Target, protein FAM136A from Mamiellaceae (possibly one domain of it): MSGVQLKAVQDLQAQLTKVMEELDHKVFRPQQKAAFQCSIKCTDLRGPQEEMHACLAKCGEPIQRHEAAVMGELQEFQHRVQRCVQQCQDKQATTQDQGKFDKCVSECAVFYQKELASLKPQLMKKR

Starting binder, a nanobody: EVQLVESGGGVVQPGGSLRLSCVASRIDLKDKYMAWYRQTPGNQRDWLATIYIEVLILYADSVKGRFTVSRDNAKNTVYLQMNSLRPEDTALYYCRDLNNDYWGQGTLVTVSS

The two are predicted to dock like this:
Amino acid sequence: MSGVQLKAVQDLQAQLTKVMEELDHKVFRPQQKAAFQCSIKCTDLRGPQEEMHACLAKCGEPIQRHEAAVMGELQEFQHRVQRCVQQCQDKQATTQDQGKFDKCVSECAVFYQKELASLKPQLMKKR
Amino acid sequence: EVQLVESGGGVVQPGGSLRLSCVASRIDLKDKYMAWYRQTPGNQRDWLATIYIEVLILYADSVKGRFTVSRDNAKNTVYLQMNSLRPEDTALYYCRDLNNDYWGQGTLVTVSS
């Protein structure tokens, strides 16, 4: 691939890595802290043991839901990128030109940089 | 001089498995984007899989679920694990360094009964 074409792919990868780092620090770690604080309060309950165990289970539900949603959305994002690159392969079957394939893949990378930027607010949104 | 050398090709029956290796010399594959391709006579090379680093790994529809790409940076090697092989997988298999646009010479895989 040319240096310009490769840069588009590198930028998509760097952007995805950055989104994942921001999710870890700005979303999941604060949610885990809140889950631990919730769990501490559960130990103050004076009822039967089952009451405390139900309390503890409920404390973890928000972070579990958010993590599952983020993983699902990132998987769908990856599937869309894969479809774009597969379309590049399908076009190549008629042209037999590696340079056209590389350009097509680069165009996928540029397009999905924009799509990832649009997706990021939804990933960061508290669930 | 930089070289990519594929190995692990051979003859295998349908439904079988092979593991291809791509070993680099005089270039460090750490942080390189690596891809696998295959070629049949009279056709250009078909893209199969790309590993961009561990976070983004892409596969062509024809091999998704059957082939797995991975890397071992300590051995300066990229792998293609091929499972559930079919006669149409018969081809010359190449690895490619996308950063520097290097290609190996290929390793032949033949799937026949």
């Amino acid at each position: 691939m040319s240096g310009v074409q490769l840069k588009a792919v590198q930028d998509l990868q760097a952007q995805l890595t950055k989104v994942m780092e921001e999710l870890d620090h700005k979303v999941f770690r604060p949610q885990q802290k809140a889950a631990f604080q919730c769990s501490i309060k559960c130990t103050d309950l004076r009822g039967p043991q089952e009451e405390m165990h139900a309390c503890l289970a409920k404390c973890g539900e928000p972070i579990q839901r958010h993590e599952a949603a983020v993983m699902g959305e990132l998987q769908e994002f990856q599937h869309r990128v894969q479809r774009c690159v597969q379309q590049c392969q399908d076009k190549q079957a008629t042209t037999q030109d590696q340079g056209k394939f590389d350009k097509c893949v680069s165009e996928c990378a540029v397009f999905y940089q924009k799509e990832l930027a649009s997706l990021k607010p939804q990933l960061m949104k508290k669930r | 001089e930089v070289q990519l050398v594929e190995s692990g090709g051979g003859v295998v029956q349908p439904g079988g498995s092979l593991r291809l290796s791509c070993v680099a010399s005089r270039i460090d594959l750490k942080d390189k984007y690596m891809a696998w391709y295959r070629q049949t006579p009279g056709n250009q090379r078909d893209w199969l899989a790309t590993i961009y680093i561990e976070v983004l790994i892409l596969y062509a529809d024809s091999v998704k679920g059957r082939f797995t790409v991975s890397r071992d940076n300590a051995k300066n090697t990229v792998y293609l694990q091929m499972n559930s092989l079919r006669p149409e997988d018969t081809a010359l298999y190449y690895c490619r360094d996308l950063n520097n646009d290097y290609w190996g010479q290929g390793t032949l895989v033949t799937v026949s009964s």

Binder residues are numbered straight along the chain, not by an antibody scheme. The target patch considered here is mostly helical. One stretch runs from L6 to M20, a second from L74 to Q92 and a third from Q98 to V105, with M1 and Q96 in loops. Oily side chains such as L16, V81 and F101 alternate with many glutamines, and D102 is the patch's only charged residue. At the outset, the binder had no reliably modelled position on the target. Every structure here, and every gain, loss or tie, is a computed estimate, not a measurement.

### Mutant 1: Y59L + L98F

Taken alone, the Y59L + L98F mutant was predicted to bind less tightly than the starting design, which stayed the running best. Y59 in CDR2 lost its ring and hydroxyl, while L98 in CDR3 gained a ring. Neither version was placed confidently, so no contacts can explain the drop.

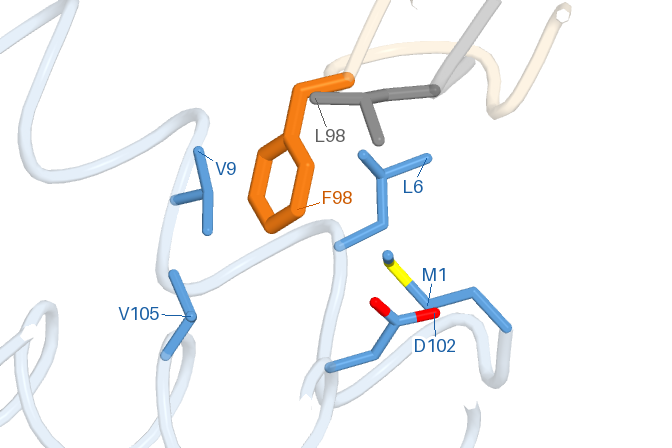
Close-up of L98F, with the old side chain gray, the new one orange and target residues M1, L6, V9, D102 and V105 blue. These views use one predicted model apiece and draw its polar contacts as dashes; the text goes by what most predictions agree on, which may be fewer bonds.

### Mutant 2: Y33K + D101E

Predicted binding strength for the Y33K + D101E mutant seemed lower than for the running best, which was unchanged. Y33K put a flexible positive chain in place of an aromatic ring in CDR1. D101E, in CDR3, kept the negative charge but lengthened the side chain. Without a trustworthy pose before or after, the cause stayed open.

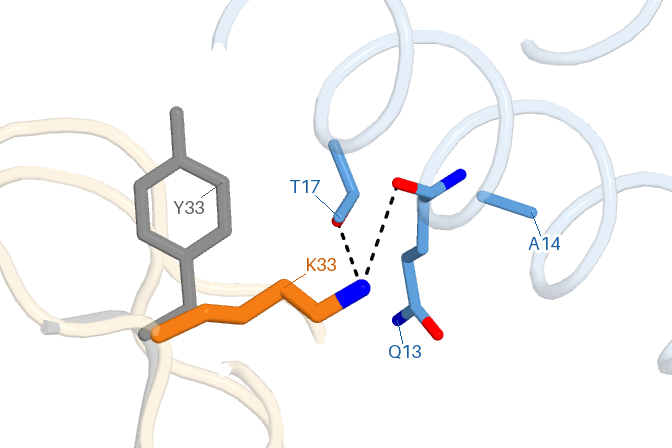
Close-up of Y33K, with the old binder laid onto the new pose, beside target residues Q13, A14 and T17.

### Mutant 3: Y33T + V55G

Here Y33T + V55G was examined. Binding was predicted to be diminished by the pair, so the starting design was kept. Threonine is much smaller than tyrosine, and glycine at position 55 in CDR2 has no side chain to bury. That may have cost oily surface, but no dependable contacts were available to test the idea.

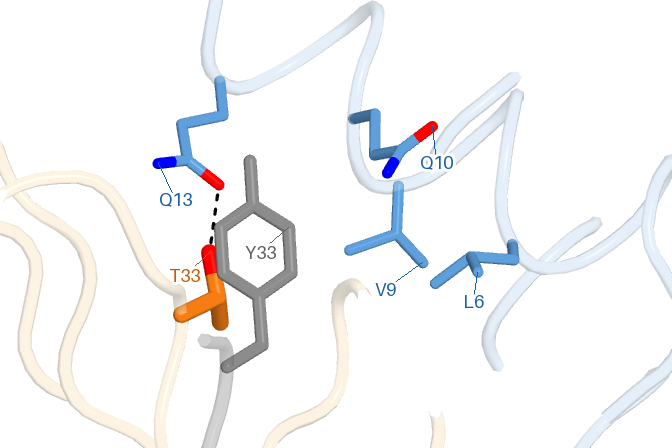
Close-up of Y33T beside target residues L6, V9, Q10 and Q13.

### Mutant 4: L56Y + D101L

The L56Y + D101L mutant was expected to bind less tightly than the running best, and neither swap was carried forward. L56Y brought a larger, more polar side chain into CDR2, while D101L replaced a negative charge with an oily group in CDR3. The interface remained unresolved, so the two effects cannot be separated.

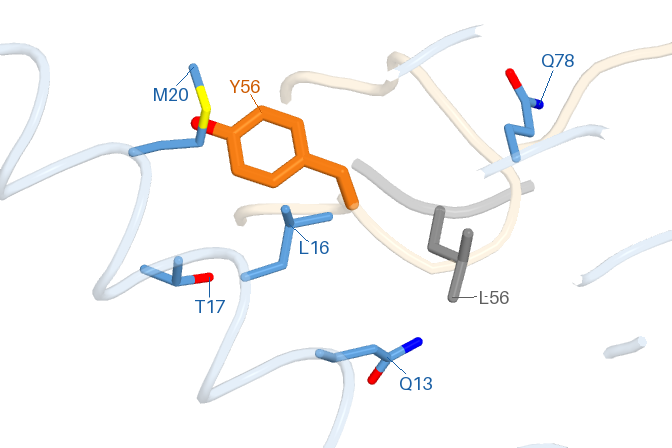
Close-up of L56Y beside target residues Q13, L16, T17, M20 and Q78.

### Mutant 5: L58F + N99L

Modelled binding strength for the L58F + N99L mutant seemed lower than for the running best, still the starting design. L58F enlarged an oily CDR2 side chain, and N99L exchanged a polar CDR3 side chain for an oily one. Again, neither residue had a contact that could be read with confidence.

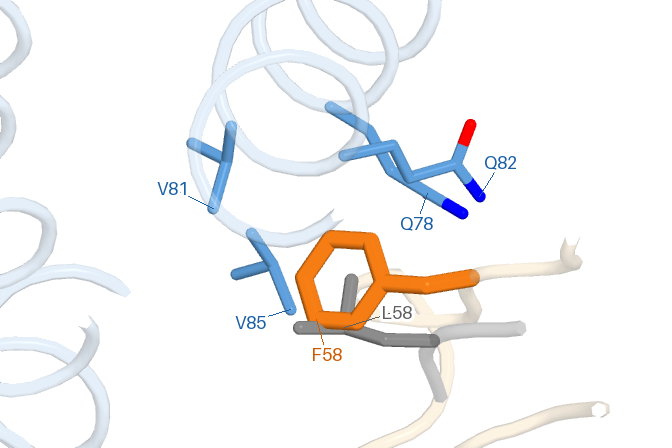
Close-up of L58F beside target residues Q78, V81, Q82 and V85.

### Mutant 6: L58M + N99L

Here L58M + N99L was examined. Binding was predicted to be diminished by it, and the running best stood. Methionine is oily like leucine but longer and more flexible. N99L was the same swap as in the previous mutant, so it may have contributed to both losses. With no confident pose, that is only a possibility.

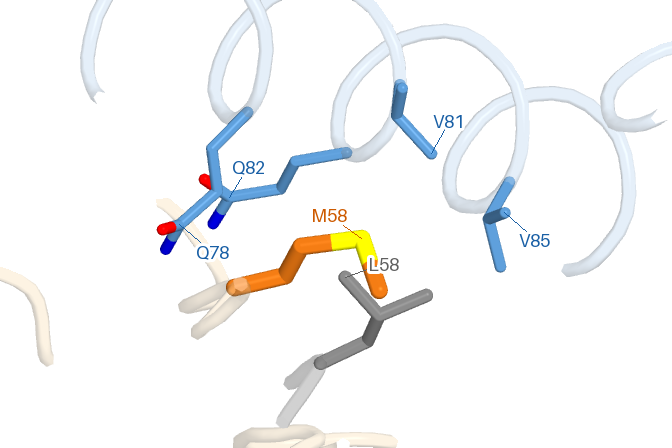
Close-up of L58M beside target residues Q78, V81, Q82 and V85.

### Mutant 7: Y59F + D101Y

Taken alone, the Y59F + D101Y mutant was predicted to bind less tightly than the running best, so the starting design was kept once more. Y59F removed only a hydroxyl; D101Y removed a negative charge and added a ring. The placement was still uncertain, and no contact showed which change mattered.

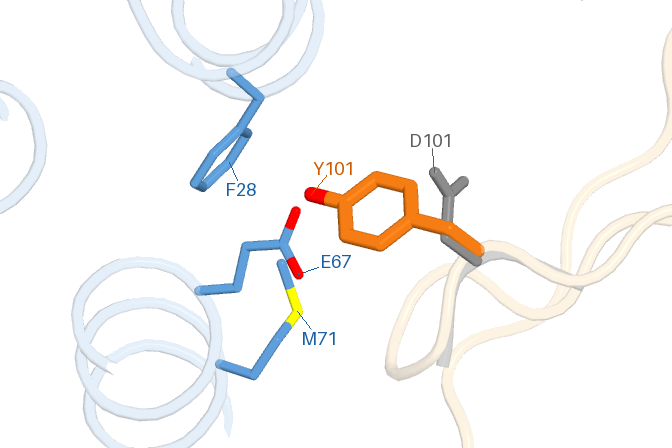
Close-up of D101Y, with the old binder laid onto the new pose, beside target residues F28, E67 and M71.

### Mutant 8: Y33A + E54K

Predicted binding strength for the Y33A + E54K mutant seemed far higher than for the running best. Both swaps were carried forward. The binder now had a readable position on the target, yet A33 only grazed V9 and Q13, and K54, in CDR2, held no steady contact. The gain therefore cannot be traced to new grips by these two side chains, and the pair gives no way to divide the credit.

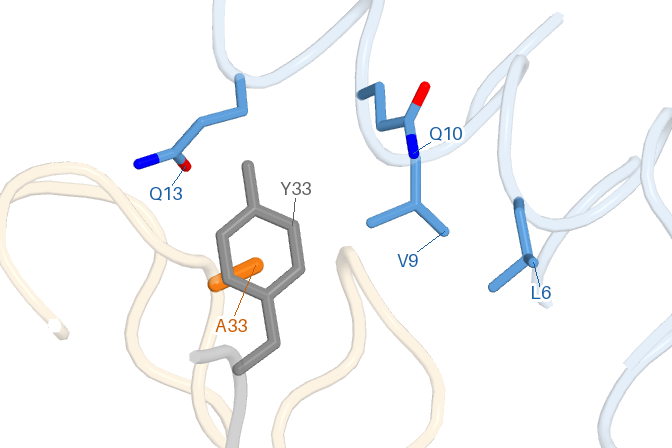
Close-up of Y33A beside target residues L6, V9, Q10 and Q13.

### Mutant 9: I57T + L98Y

Here I57T + L98Y was examined. Binding was predicted to be essentially unaffected by it, and the running best was kept. In CDR2, residue 57 held Q78 through its backbone before and after, which may be why a polar side chain was tolerated there. L98 had rested against M1; Y98 lay against L6 and V9 instead. Binder Q44 gained contacts with Q92 and D97, while V55, L56 and L58 lost packing against L74, V81 and V85.

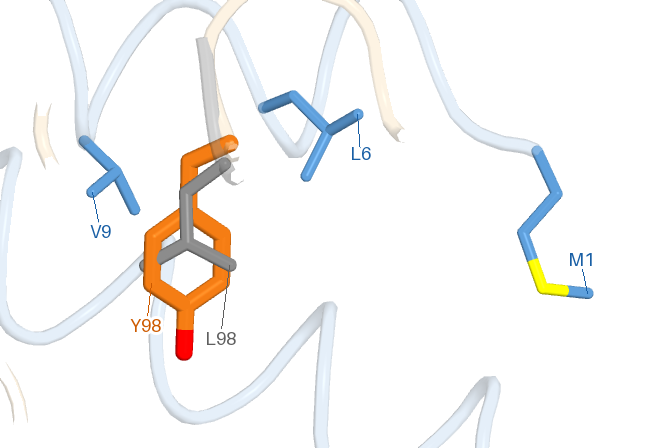
Close-up of L98Y beside target residues M1, L6 and V9.

### Mutant 10: Y52N + I53A

The Y52N + I53A mutant was predicted to bind far less tightly than the running best, so neither swap was kept. Before, CDR2 residue Y52 packed against L12 and hydrogen-bonded to Q13 through its backbone, while its neighbor I53 packed against L16. Afterward, the confident placement was gone. Losing large nonpolar surface opposite two leucines probably hurt, though the shares of the two swaps are unknown.

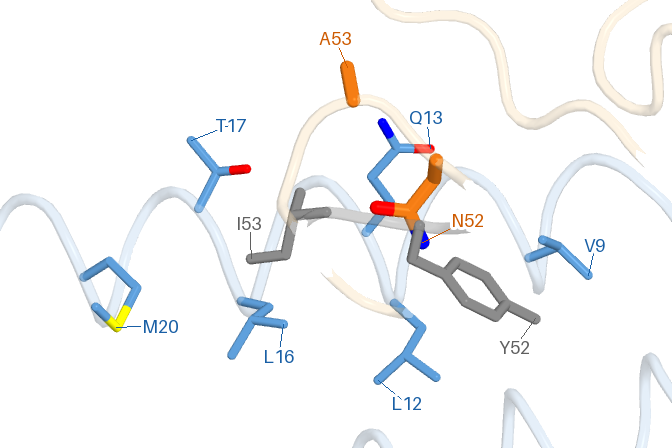
Close-up of Y52N and I53A beside target residues V9, L12, Q13, L16, T17 and M20.

### Mutant 11: Y59R + N99K

Computed binding strength for the Y59R + N99K mutant seemed far lower than for the running best, which did not change. Y59 had held Q82 through its backbone; N99 had held Q10 the same way and also packed against it. The new pair added two positive charges, and no reliable pose remained. The contacts do not reveal which swap was responsible.

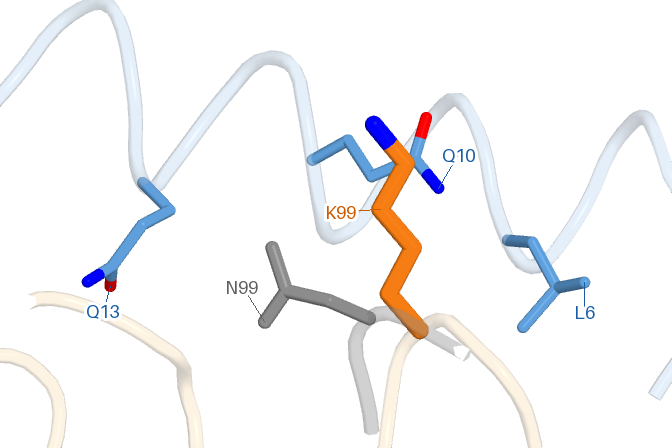
Close-up of N99K, with the mutant laid onto the earlier design's pose, beside target residues L6, Q10 and Q13.

### Mutant 12: Y59N + N99Y

Here Y59N + N99Y was examined. Binding was predicted to be about the same with it, and the running best was retained. N59 kept the backbone hydrogen bond to Q82, and Y99 kept both the backbone bond to Q10 and the packing against it. Backbone bonds can survive a side-chain swap, which may explain the tolerance. Elsewhere, Q44 lost its backbone bond to Q96, and L98 its packing on M1.

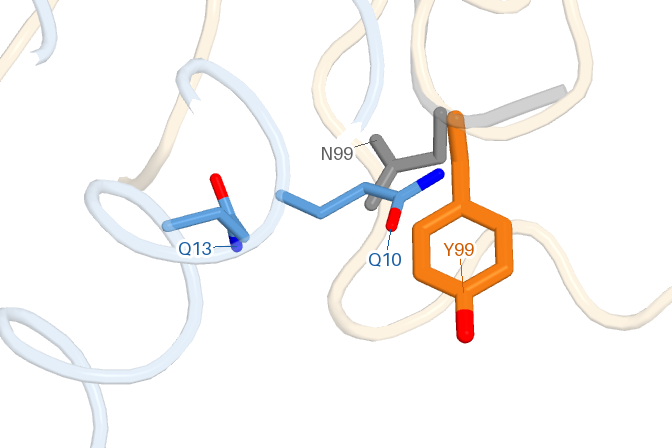
Close-up of N99Y beside target residues Q10 and Q13.

### Mutant 13: V55W + Y59K

Taken alone, the V55W + Y59K mutant was predicted to bind more tightly than the running best, and both swaps joined Y33A and E54K. V55 had packed against M20 and L74; W55 covered those and reached L16 and F77 as well. K59 kept the backbone bond to Q82. Tryptophan's broad aromatic surface suits this oily pocket and plausibly helped, but the swaps were not tested apart. Y52 also gained packing on L16, while Q44 lost its backbone bond to Q96.

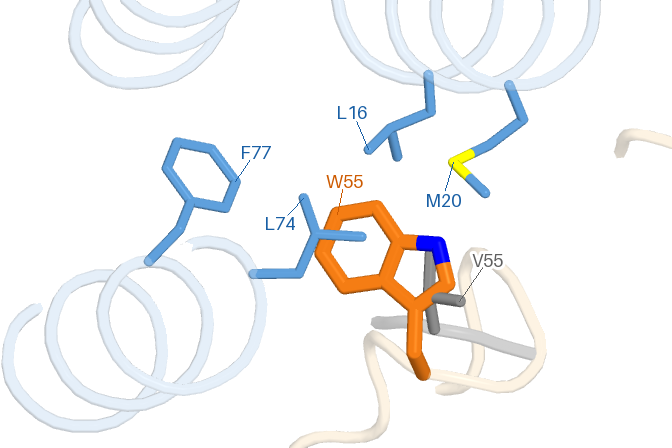
Close-up of V55W beside target residues L16, M20, L74 and F77.

### Mutant 14: Y52L + N99H

Predicted binding strength for the Y52L + N99H mutant seemed lower than for the running best, which was kept. L52 still touched Q13 and L16 and kept its backbone bond to Q13, but lost L12. H99 retained both contacts with Q10. Leucine's smaller surface may have been part of the problem. W55, L56 and L58 also lost packing on F77, V81 and V85, outweighing, it seems, a new L56 contact with F77 and new hydrogen bonds from L98 and D101.

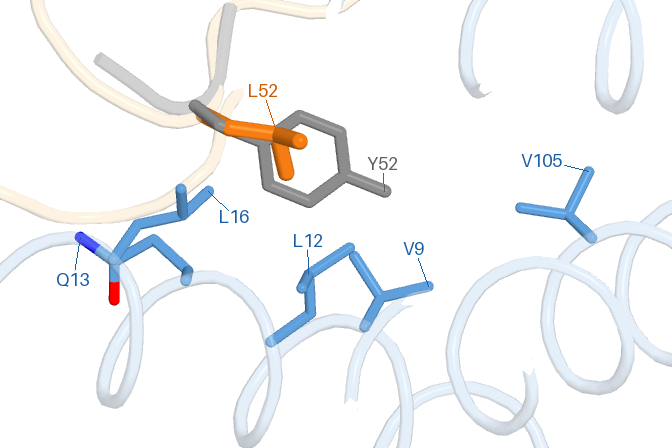
Close-up of Y52L beside target residues V9, L12, Q13, L16 and V105.

### Mutant 15: L58T + K59S

Here L58T + K59S was examined. Binding was predicted to be greatly diminished by it, so L58 and K59 stayed. T58 still touched V81, Q82 and V85, and S59 kept the backbone bond to Q82. Threonine is smaller and more polar than leucine, so it probably suited the two valines less well. Farther off, Y37 lost F101, while W47 and Y52 lost backbone bonds to Q89 and Q13.

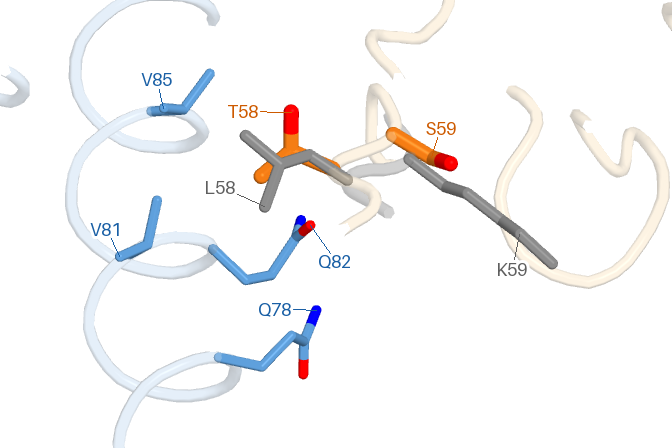
Close-up of L58T and K59S beside target residues Q78, V81, Q82 and V85.

### Mutant 16: D31N + Y52G

The D31N + Y52G mutant was expected to bind far less tightly than the running best, which was unchanged. CDR1 residue D31 had bonded to Q13 through its backbone; N31 held nothing steadily. Y52 had packed against L12, Q13 and L16; G52 barely met Q13. Glycine has no side chain to fill that space, a likely part of the loss. W55 also let go of L74 and F77, despite a few new contacts nearby.

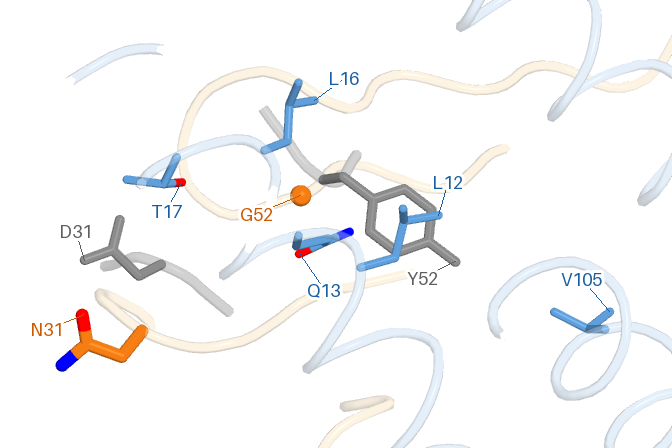
Close-up of Y52G and D31N beside target residues L12, Q13, L16, T17 and V105.

### Mutant 17: L56F + R96Y

Modelled binding strength for the L56F + R96Y mutant seemed far lower than for the running best, so both swaps were dropped. F56 kept L56's contacts with L16, Q78 and V81 and added F77. In CDR3, however, R96 had formed a salt bridge with D102, whereas Y96 only brushed M1 and L6. Tyrosine cannot replace that positive charge, which may have mattered. The whole binder also shifted, and W55 lost L16 and F77, so the blame remains shared.

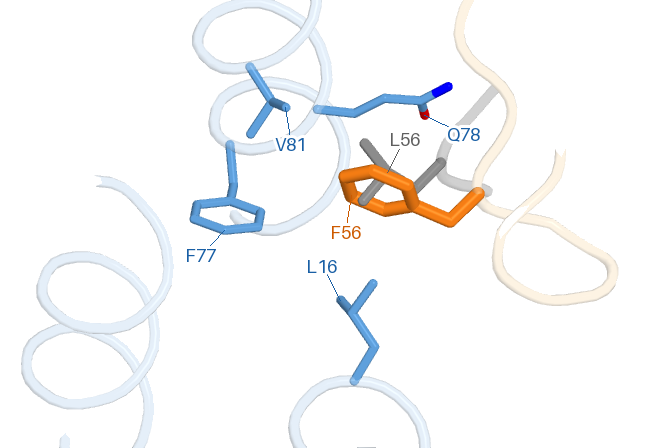
Close-up of L56F beside target residues L16, F77, Q78 and V81.

### Mutant 18: D31N + N100Y

Here D31N + N100Y was examined. Binding was predicted to be greatly diminished by it, and the running best held. Yet N31 kept the backbone bond to Q13, and Y100, like N100 in CDR3, only skimmed L6. D101 gained packing on L6, while W103 lost Q98. These small changes do not account for so large a predicted drop.

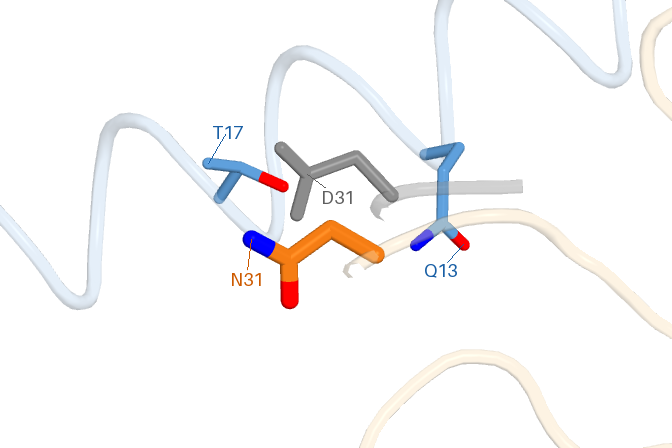
Close-up of D31N beside target residues Q13 and T17.

### Mutant 19: D31S + R96W

Taken alone, the D31S + R96W mutant was predicted to bind far less tightly than the running best, and neither swap was accepted. The running best had D31's backbone bond to Q13 and R96's salt bridge with D102; the mutant had no confident placement. Tryptophan is large but uncharged, so it could not pair with D102. That may explain part of the loss, with D31S a possible contributor.

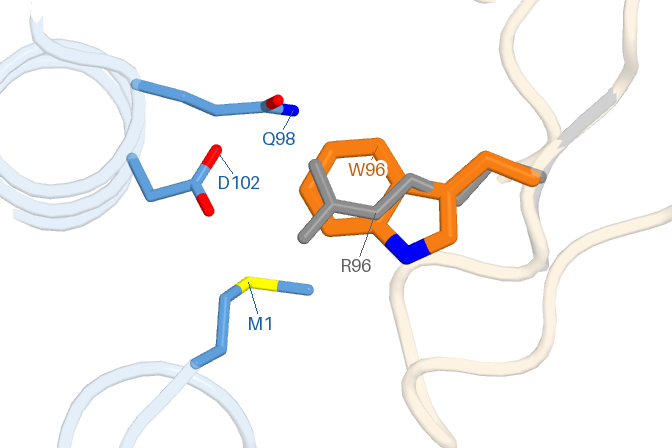
Close-up of R96W, with the mutant laid onto the earlier design's pose, beside target residues M1, Q98 and D102.

### The overall best

The overall best carried Y33A + E54K + V55W + Y59K and was predicted to bind far better than the starting design, with a confidently modelled interface.

Final binder: EVQLVESGGGVVQPGGSLRLSCVASRIDLKDKAMAWYRQTPGNQRDWLATIYIKWLILKADSVKGRFTVSRDNAKNTVYLQMNSLRPEDTALYYCRDLNNDYWGQGTLVTVSS

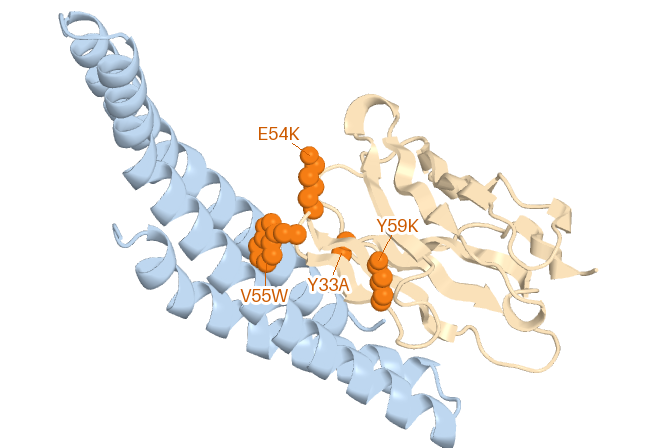
The whole final complex, with the target pale blue, the binder pale orange and the side chains that differ from the start shown as orange spheres.

### What this target wants from a binder

The predictions favor an oily CDR2 surface across the first two target stretches. Y52 covers L12, Q13 and L16, and asparagine, leucine and glycine there all appeared in weaker pairs. Position 55 favors a broad aromatic: tryptophan meets L16, M20, L74 and F77. Leucines at 56 and 58 cover L16, Q78, V81, Q82 and V85. Larger aromatics at 56, and phenylalanine, methionine or threonine at 58, came only in losing pairs, so leucine is the safer choice at both.

In CDR3, the predictions favor a positive R96 opposite D102; both uncharged aromatics tried there came with large losses. They also favor keeping D101, whose side chain bonds to M1's backbone, though its replacements were never tested alone. Framework residues Y37 and W47 add aromatic packing on F101, and W47 also reaches V85 and Q89.

Where the backbone does the holding, side chains have more freedom, within limits. Position 57 accepted threonine, 59 accepted asparagine or lysine, and 99 accepted tyrosine, but other swaps at 59 and 99 sat in losing pairs. D31 also holds Q13 through its backbone, yet every pair that changed it fell sharply, so it is best left alone. Alanine at 33 and lysine at 54 are favored only as a pair, for reasons the contacts do not show.

Above all, avoid shrinking the oily CDR2 surface or removing the charge that faces D102.